The starting design was an antibody Fv set against an Immunity protein 35 domain-containing protein from Actinomycetes. Its heavy chain lay across a strand and a helix, its light chain mostly covered loops, and both gripped the loop leaving that strand. All structures and binding effects here were computed, not observed.

Target: MISRDEADRIARDYVAREFPPMEGAEDIVIDDAATIERPYGWLFTCATATYVRTRDPDQGLAGVGPLLILREDGRLIPYTSIYTNEAALREYEQQHGVELG

Starting design: VH: EVQLQESGPSLVKPSQTLSLTCSVTGDSITSGFWSWIRKFPGNKLEYMGYISMSGRTDYHPSLKSRISITRDTSKNQYYLQLNSVTTEDTATYYCARLPLDYWGQGTSVTVSS VL: DIVLTQSPATLSVTPGDSVSLSCRASQSININLHWYQQKSHESPRLLIKYAAYRMSGIPSRFSGSGSGTDFTLSINSVETEDFGMYFCQQDYSMPLTFGGGTKLEIK

In silico complex, binder last:
Amino acid sequence: MISRDEADRIARDYVAREFPPMEGAEDIVIDDAATIERPYGWLFTCATATYVRTRDPDQGLAGVGPLLILREDGRLIPYTSIYTNEAALREYEQQHGVELG
Amino acid sequence: EVQLQESGPSLVKPSQTLSLTCSVTGDSITSGFWSWIRKFPGNKLEYMGYISMSGRTDYHPSLKSRISITRDTSKNQYYLQLNSVTTEDTATYYCARLPLDYWGQGTSVTVSS
Amino acid sequence: DIVLTQSPATLSVTPGDSVSLSCRASQSININLHWYQQKSHESPRLLIKYAAYRMSGIPSRFSGSGSGTDFTLSINSVETEDFGMYFCQQDYSMPLTFGGGTKLEIK
């Protein structure tokens, strides 16, 4: 079992590795306000730093998929950009036979 | 280290079903999202569909009536079936992991009477 | 379907030239635009993800920019190994779509 703090660290490490600072690119960060907790783990949302700072709907256009981090062992499951948070949770729960908690 | 490899016939007659296999190594197909892409003569790329880690599928609307993507998790393989092919289905077929970061080498398929 | 329009269709250049390839989307796709290179007899290779993020192992002479509808792939000082096809691709909404490609060829 991992803690929420460990899950935060895993998610931030993933973003740093996959989206390192790049000239001409918006920074990608974890949107902490959008994090969803389930008994089996945490679903993190990636967004541009500008969107997180401003909450401007026109800036909420970061299309990186949600990141699920499992509570049992810290395994990271990155979903593609076509998944909403709800769709990613449904996909995981369907694959593992988990009913909504 | 994920590798994908297409296999199947290189020649199919019109009105028949094209069947292709993608063999995946270096990762489990229950851990990702697995697609079929084709490239027509003239360099046009077309997304065909994918199968998710839970086994759900999504198909391009233009193909929905004749495409099927399935998998065998024990063999770590997923499959394309395209029914009722015509010469317009002549293409190089690729399997690829979403978000399209790993691609197979491609297999050339000719539909000819 | 989201249409991606690439221009020019063909770029004829001499090694050492710097070039820009354009991809324009039929609607805003945020930063969900990815660039691929395909050389003769090879499968496509992801160069740039999310408009600007260069993949590991891709030379720094490749860079991407843009958001919304207008995107650019830049190659500073083209090398002989850079000749081939370049495609943009979006994953903002299904179905995934590709641009028609730009052929980069030797002058």

H: and L: mark the binder's heavy and light chains, while target residues have no prefix. Numbering is sequential along each chain.

## Step 1: H:F33R and H:M53V

Of the starting template and the H:F33R, H:M53V variant, the template was by far the better predicted binder. H:F33 had rested against Y79, T80 and Y83, and H:M53 against I77, E91 and Q95. The variant could not be placed reliably, perhaps because a charge and a short branch filled these sites poorly.

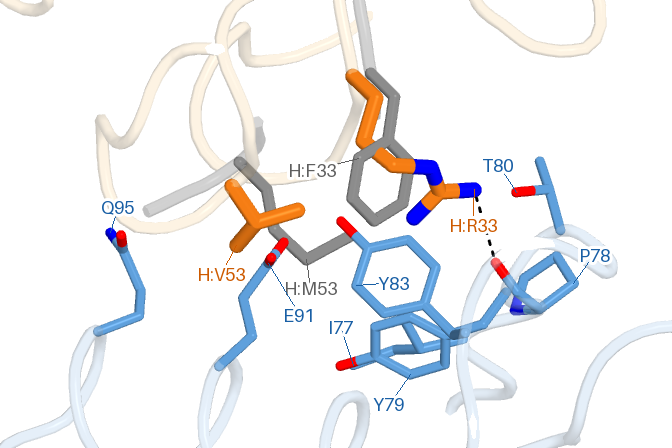
H:F33R and H:M53V near I77, Y79, T80 and Y83, with old side chains gray, new ones orange and target residues blue. Only one of the repeated predictions is pictured each time, with dashes for its possible hydrogen bonds; the text follows the consensus of the predictions, so the two can differ.

## Step 2: H:S31Y and H:S54H

With H:S31Y and H:S54H, the template was expected to bind less strongly. The serines had hydrogen-bonded to R75 and E91 respectively. Tyrosine instead leaned on R75 and I77, histidine leaned on E91 and Y92, and H:M53 let go of E91. The added packing apparently did not repay the lost bonds.

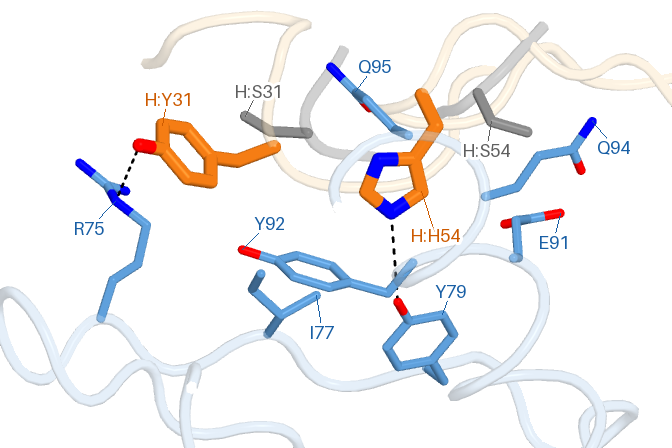
H:S31Y and H:S54H beside R75, I77, E91 and Y92.

## Step 3: H:Y50K and L:Y50W

Set against the template, the H:Y50K, L:Y50W variant was a much weaker predicted binder. H:Y50 had touched I82, and L:Y50 had met F19 and V64. No dependable pose emerged. Either lysine's charge or tryptophan's bulk may have disturbed these hydrophobic contacts.

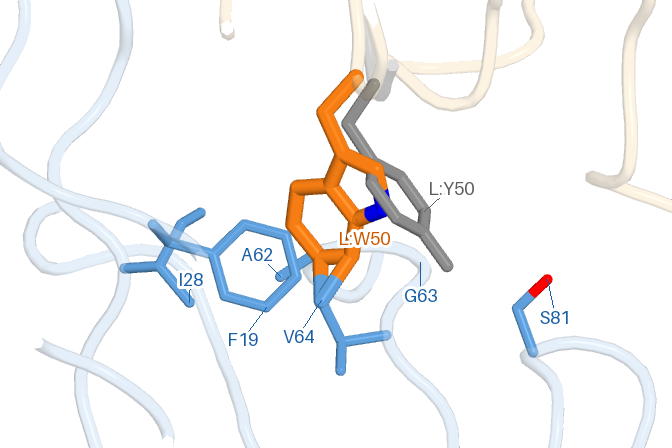
L:Y50W near F19, I28 and V64.

## Step 4: H:S54R, H:L98M and L:R54I

Between the template and the H:S54R, H:L98M, L:R54I variant, the prediction strongly favored the template. The replacements removed a hydroxyl bonded to E91, a leucine grazing T80 and an arginine lying against M22. The new placement was too uncertain to show which mattered.

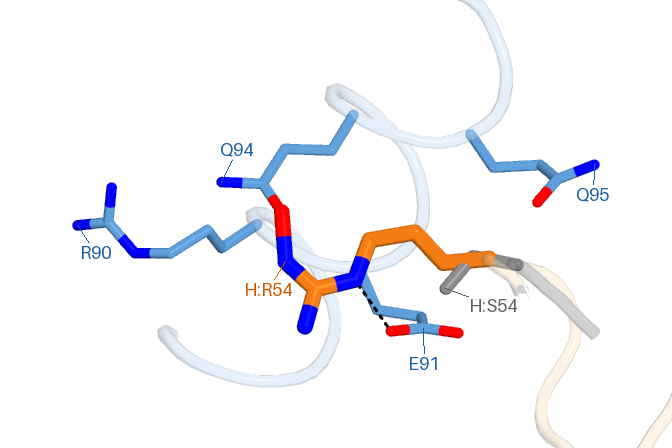
H:S54R beside R90, E91, Q94 and Q95.

## Step 5: H:S52N, L:Y50R and L:M94F

Introducing H:S52N, L:Y50R and L:M94F was predicted to weaken binding greatly. H:S52 had bonded to E91, and L:M94 had touched I82. Arginine seemed a poor match for the greasy F19 and V64 patch, but without a trustworthy structure that remained a guess.

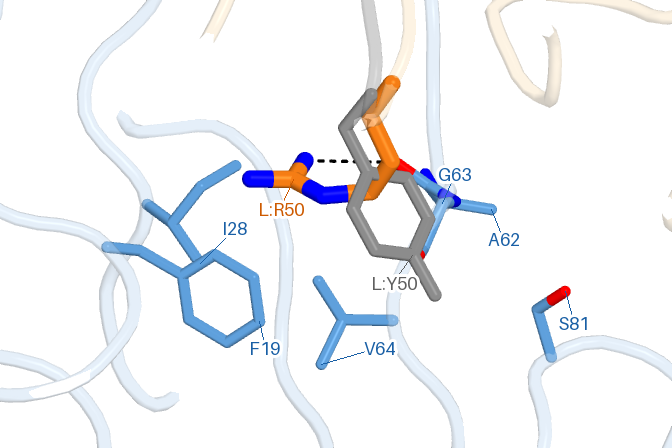
L:Y50R near F19, G63 and V64.

## Step 6: H:Y50M, L:Y53S and L:L96I

The H:Y50M, L:Y53S, L:L96I variant was modelled as a far weaker binder than the template, with no clear pose. H:Y50 had met I82, which L:L96 only brushed. L:Y53 had nestled among F19, M22, A25 and I28 while bonding to the E26 backbone, a span probably beyond serine's reach.

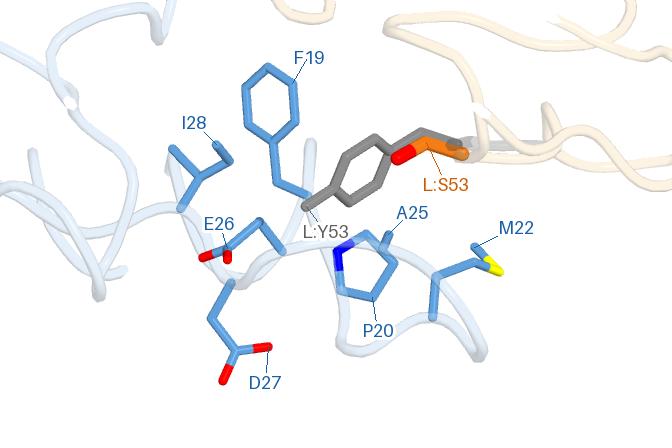
L:Y53S laid onto the template's pose, near F19, M22, E26 and I28.

## Step 7: H:M53D and H:S54A

Of the template and the H:M53D, H:S54A variant, the template was much the better computed binder. Aspartate gave up methionine's contact with I77 and brought a negative charge close to E91, while alanine lost serine's hydrogen bonds to that glutamate. Both changes plausibly hurt, since a carboxylate favors donors and repels other acids.

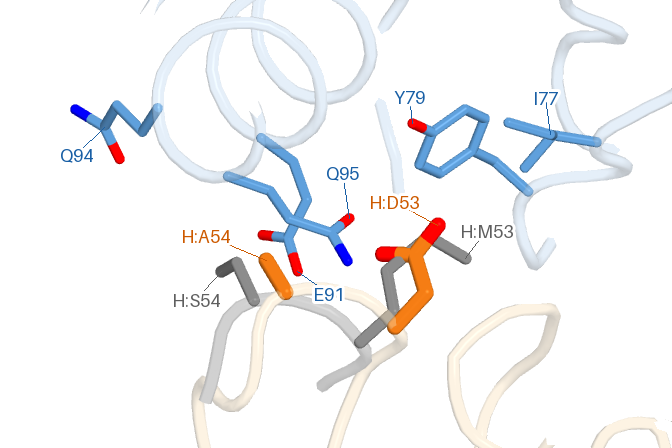
H:M53D and H:S54A beside I77, E91 and Q95.

## Step 8: H:S31R, L:N32Y and L:M94V

Given H:S31R, L:N32Y and L:M94V, the template was expected to bind less strongly. Arginine swapped a hydrogen bond to R75 for a likely repulsion. Tyrosine reached L61 and kept the bond to the G63 backbone, but lost the one to S81. The shorter valine scarcely reached I82.

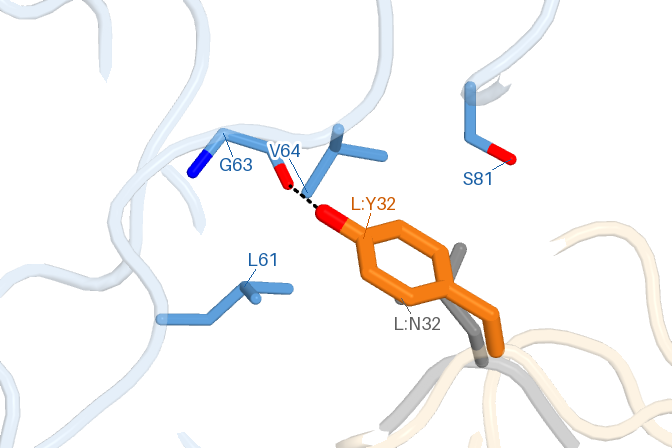
L:N32Y near L61, G63 and S81.

## Step 9: H:M53Y and L:I29V

Compared with the template, the H:M53Y, L:I29V variant was a stronger predicted binder. Tyrosine kept contact with I77 and E91, added Y79 and Y92, and hydrogen-bonded to Y79 and the Y92 backbone. This apparently outweighed the loss of bonds from the binder's backbone to E91 and Q95. Neither L:I29 nor L:V29 steadily touched the target, though an indirect effect remained possible. Both replacements entered the template.

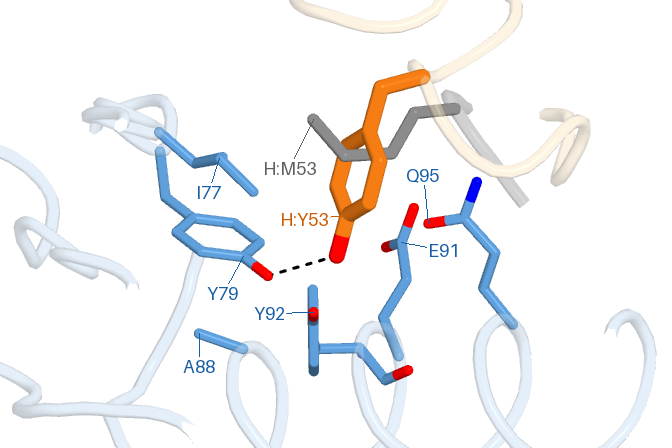
H:M53Y among I77, Y79, E91 and Y92.

## Step 10: H:S54N and H:L98I

Between the new template and its H:S54N, H:L98I variant, the prediction heavily favored the template. Asparagine bonded to the backbone of E91 rather than its side chain, and H:R56 lost a bond to Y83. Isoleucine touched T80 as leucine had. The shifted bonding may have contributed, though it seemed modest for so large a drop.

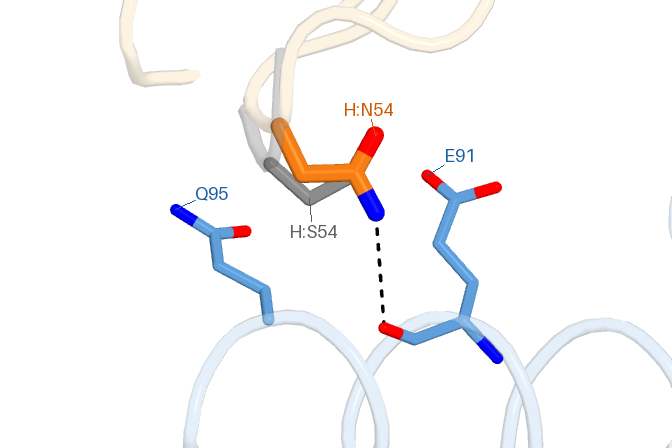
H:S54N beside E91 and Q95.

## Step 11: H:Y50V and L:Y53M

With H:Y50V and L:Y53M, binding was predicted to fall sharply, and no convincing pose appeared. H:Y50 had only skimmed I82 and Y83, whereas L:Y53 had lain against F19, A25 and I28 and bonded to the E26 and I28 backbones. Methionine's lack of a ring and hydroxyl offered one possible explanation.

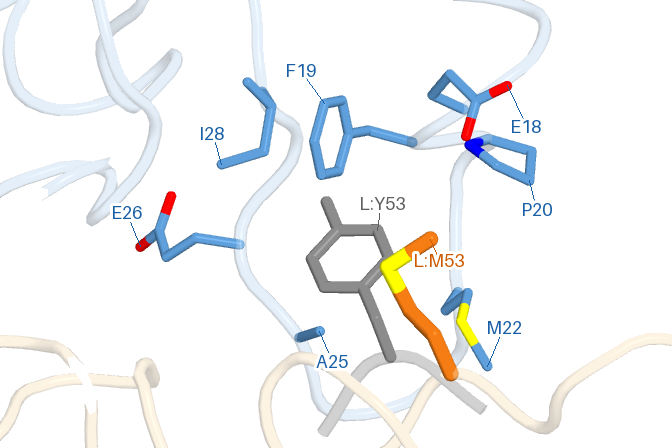
L:Y53M near F19, A25, E26 and I28.

## Step 12: H:L98A and L:D91S

The H:L98A, L:D91S variant was a stronger computed binder than the template. Serine preserved aspartate's backbone and side-chain bonds to S81, while alanine largely withdrew from T80. Elsewhere, H:Y53 lost Y92 and H:R56 lost a salt bridge to E91, so the contacts did not explain the gain. Burying less charge may have helped. Both replacements were carried forward.

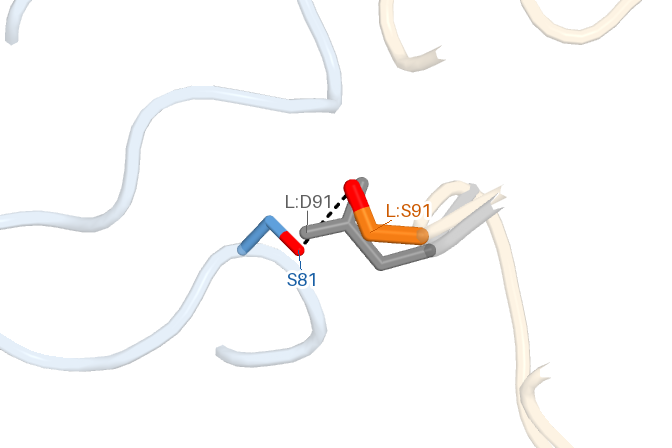
L:D91S beside S81.

## Step 13: H:S52H and L:R54D

Of the template and the H:S52H, L:R54D variant, the template was the far better predicted binder. H:S52 had bonded to E91, and L:R54 had rested on M22. The variant's position was unresolved, but histidine may have crowded the first site, or aspartate fallen short of the second.

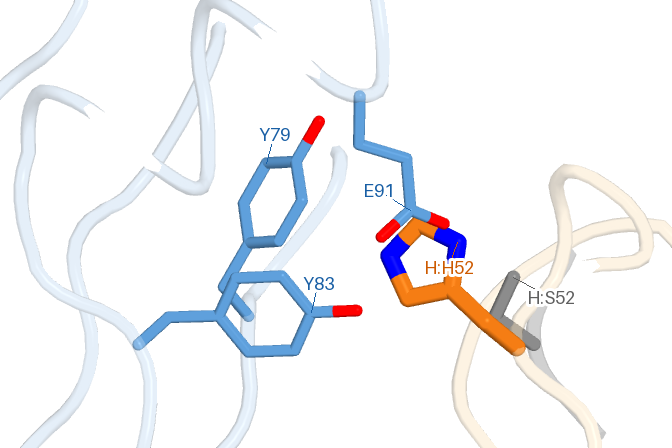
H:S52H laid onto the template's pose, near Y79, Y83 and E91.

## Step 14: H:F33Y, H:Y53R and H:R56N

Applying H:F33Y, H:Y53R and H:R56N was expected to weaken binding greatly. The new residues hydrogen-bonded to E91, the P78 backbone and Q94 respectively, with asparagine leaving the old arginine's contact with E91. Yet neither H:Y33 nor H:R53 kept its predecessor's hold on Y79, suggesting that aromatic packing there mattered more than extra polar bonds.

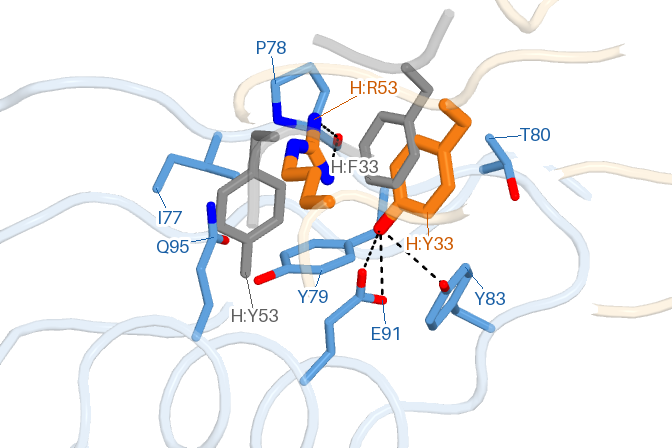
H:F33Y and H:Y53R near P78, Y79, Y83 and E91.

## Step 15: H:S31N, H:G32Q and H:R56I

Set against the template, the H:S31N, H:G32Q, H:R56I variant was a stronger predicted binder. Asparagine hydrogen-bonded to R75, which serine by then hardly reached. Glutamine met P78 where glycine had made no steady contact, and isoleucine covered Q95 as well as E91. Any of these could have helped, and all three joined the template.

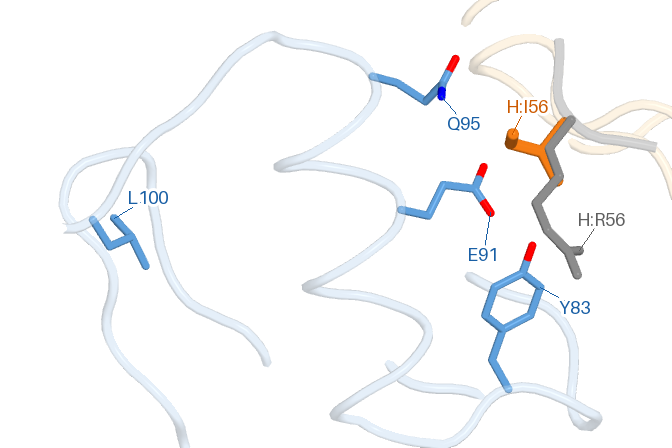
H:R56I near Y83, E91 and Q95.

## Step 16: H:Y53L and L:S91N

Between the template and the H:Y53L, L:S91N variant, the template was predicted to bind far better. Asparagine maintained the bonds to S81. Leucine kept I77 but lost Y79 and Y92, making the missing ring and hydroxyl the likelier cause.

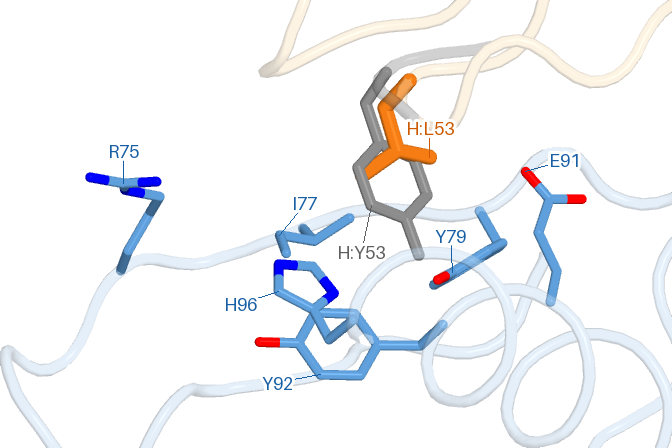
H:Y53L among I77, Y79 and Y92.

## Step 17: L:A52Q and L:Y53I

With L:A52Q and L:Y53I, the template was expected to bind much less strongly. Glutamine stayed against A25 and added a bond to its backbone. Isoleucine, however, retained only F19, giving up M22, A25, I28 and the bond to E26, which probably cost more than glutamine returned.

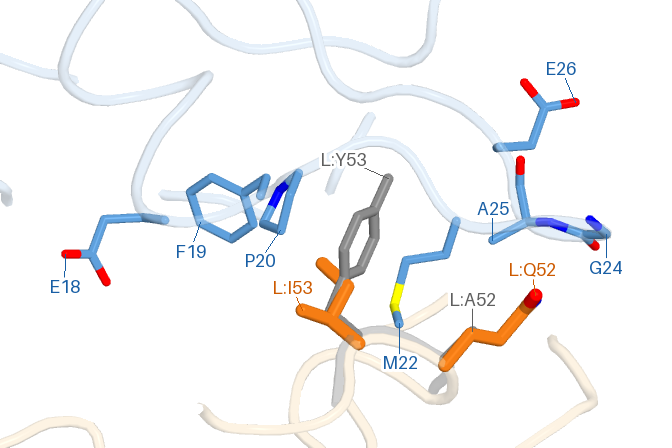
L:A52Q and L:Y53I near F19, M22, A25 and E26.

## The final design and what the target favors

The best design came from step 15 and was predicted to bind far better than the start. It carried H:S31N, H:G32Q, H:M53Y, H:R56I, H:L98A, L:I29V and L:D91S.

Final design: VH: EVQLQESGPSLVKPSQTLSLTCSVTGDSITNQFWSWIRKFPGNKLEYMGYISYSGITDYHPSLKSRISITRDTSKNQYYLQLNSVTTEDTATYYCARAPLDYWGQGTSVTVSS VL: DIVLTQSPATLSVTPGDSVSLSCRASQSVNINLHWYQQKSHESPRLLIKYAAYRMSGIPSRFSGSGSGTDFTLSINSVETEDFGMYFCQQSYSMPLTFGGGTKLEIK

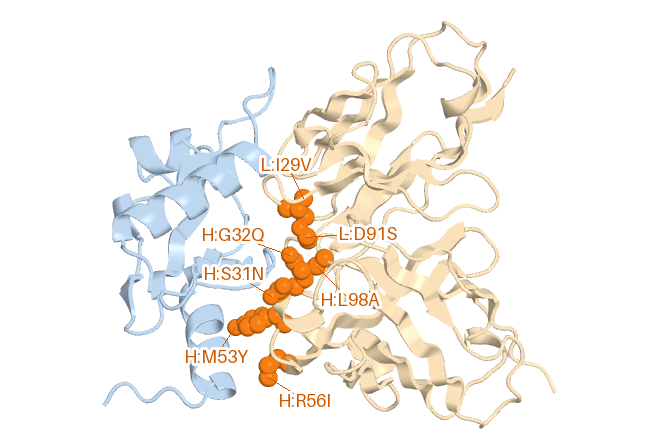
The final complex, with the target pale blue, the binder pale orange and side chains that differ from the start as orange spheres.

Replacements always came in groups, so lessons about single positions are inferences. The predictions favored aromatic anchors on both chains: H:F33 and H:Y53 around Y79, and L:Y50 and L:Y53 around F19. At position 53 of each chain, tyrosine combined broad packing with hydrogen bonding. H:Y50 and L:M94 gave I82 hydrophobic cover, and the untested L:K49 paired with E18.

Around these anchors, the predictions favored compact, neutral hydrogen-bonding residues: H:S52 and H:S54 for E91, H:N31 for R75 and L:S91 for S81, with H:Q32 and H:I56 adding packing. They disfavored designs that put an acid beside E91 or a base beside R75, replaced the serines facing E91, or traded an anchoring ring for a smaller or charged side chain.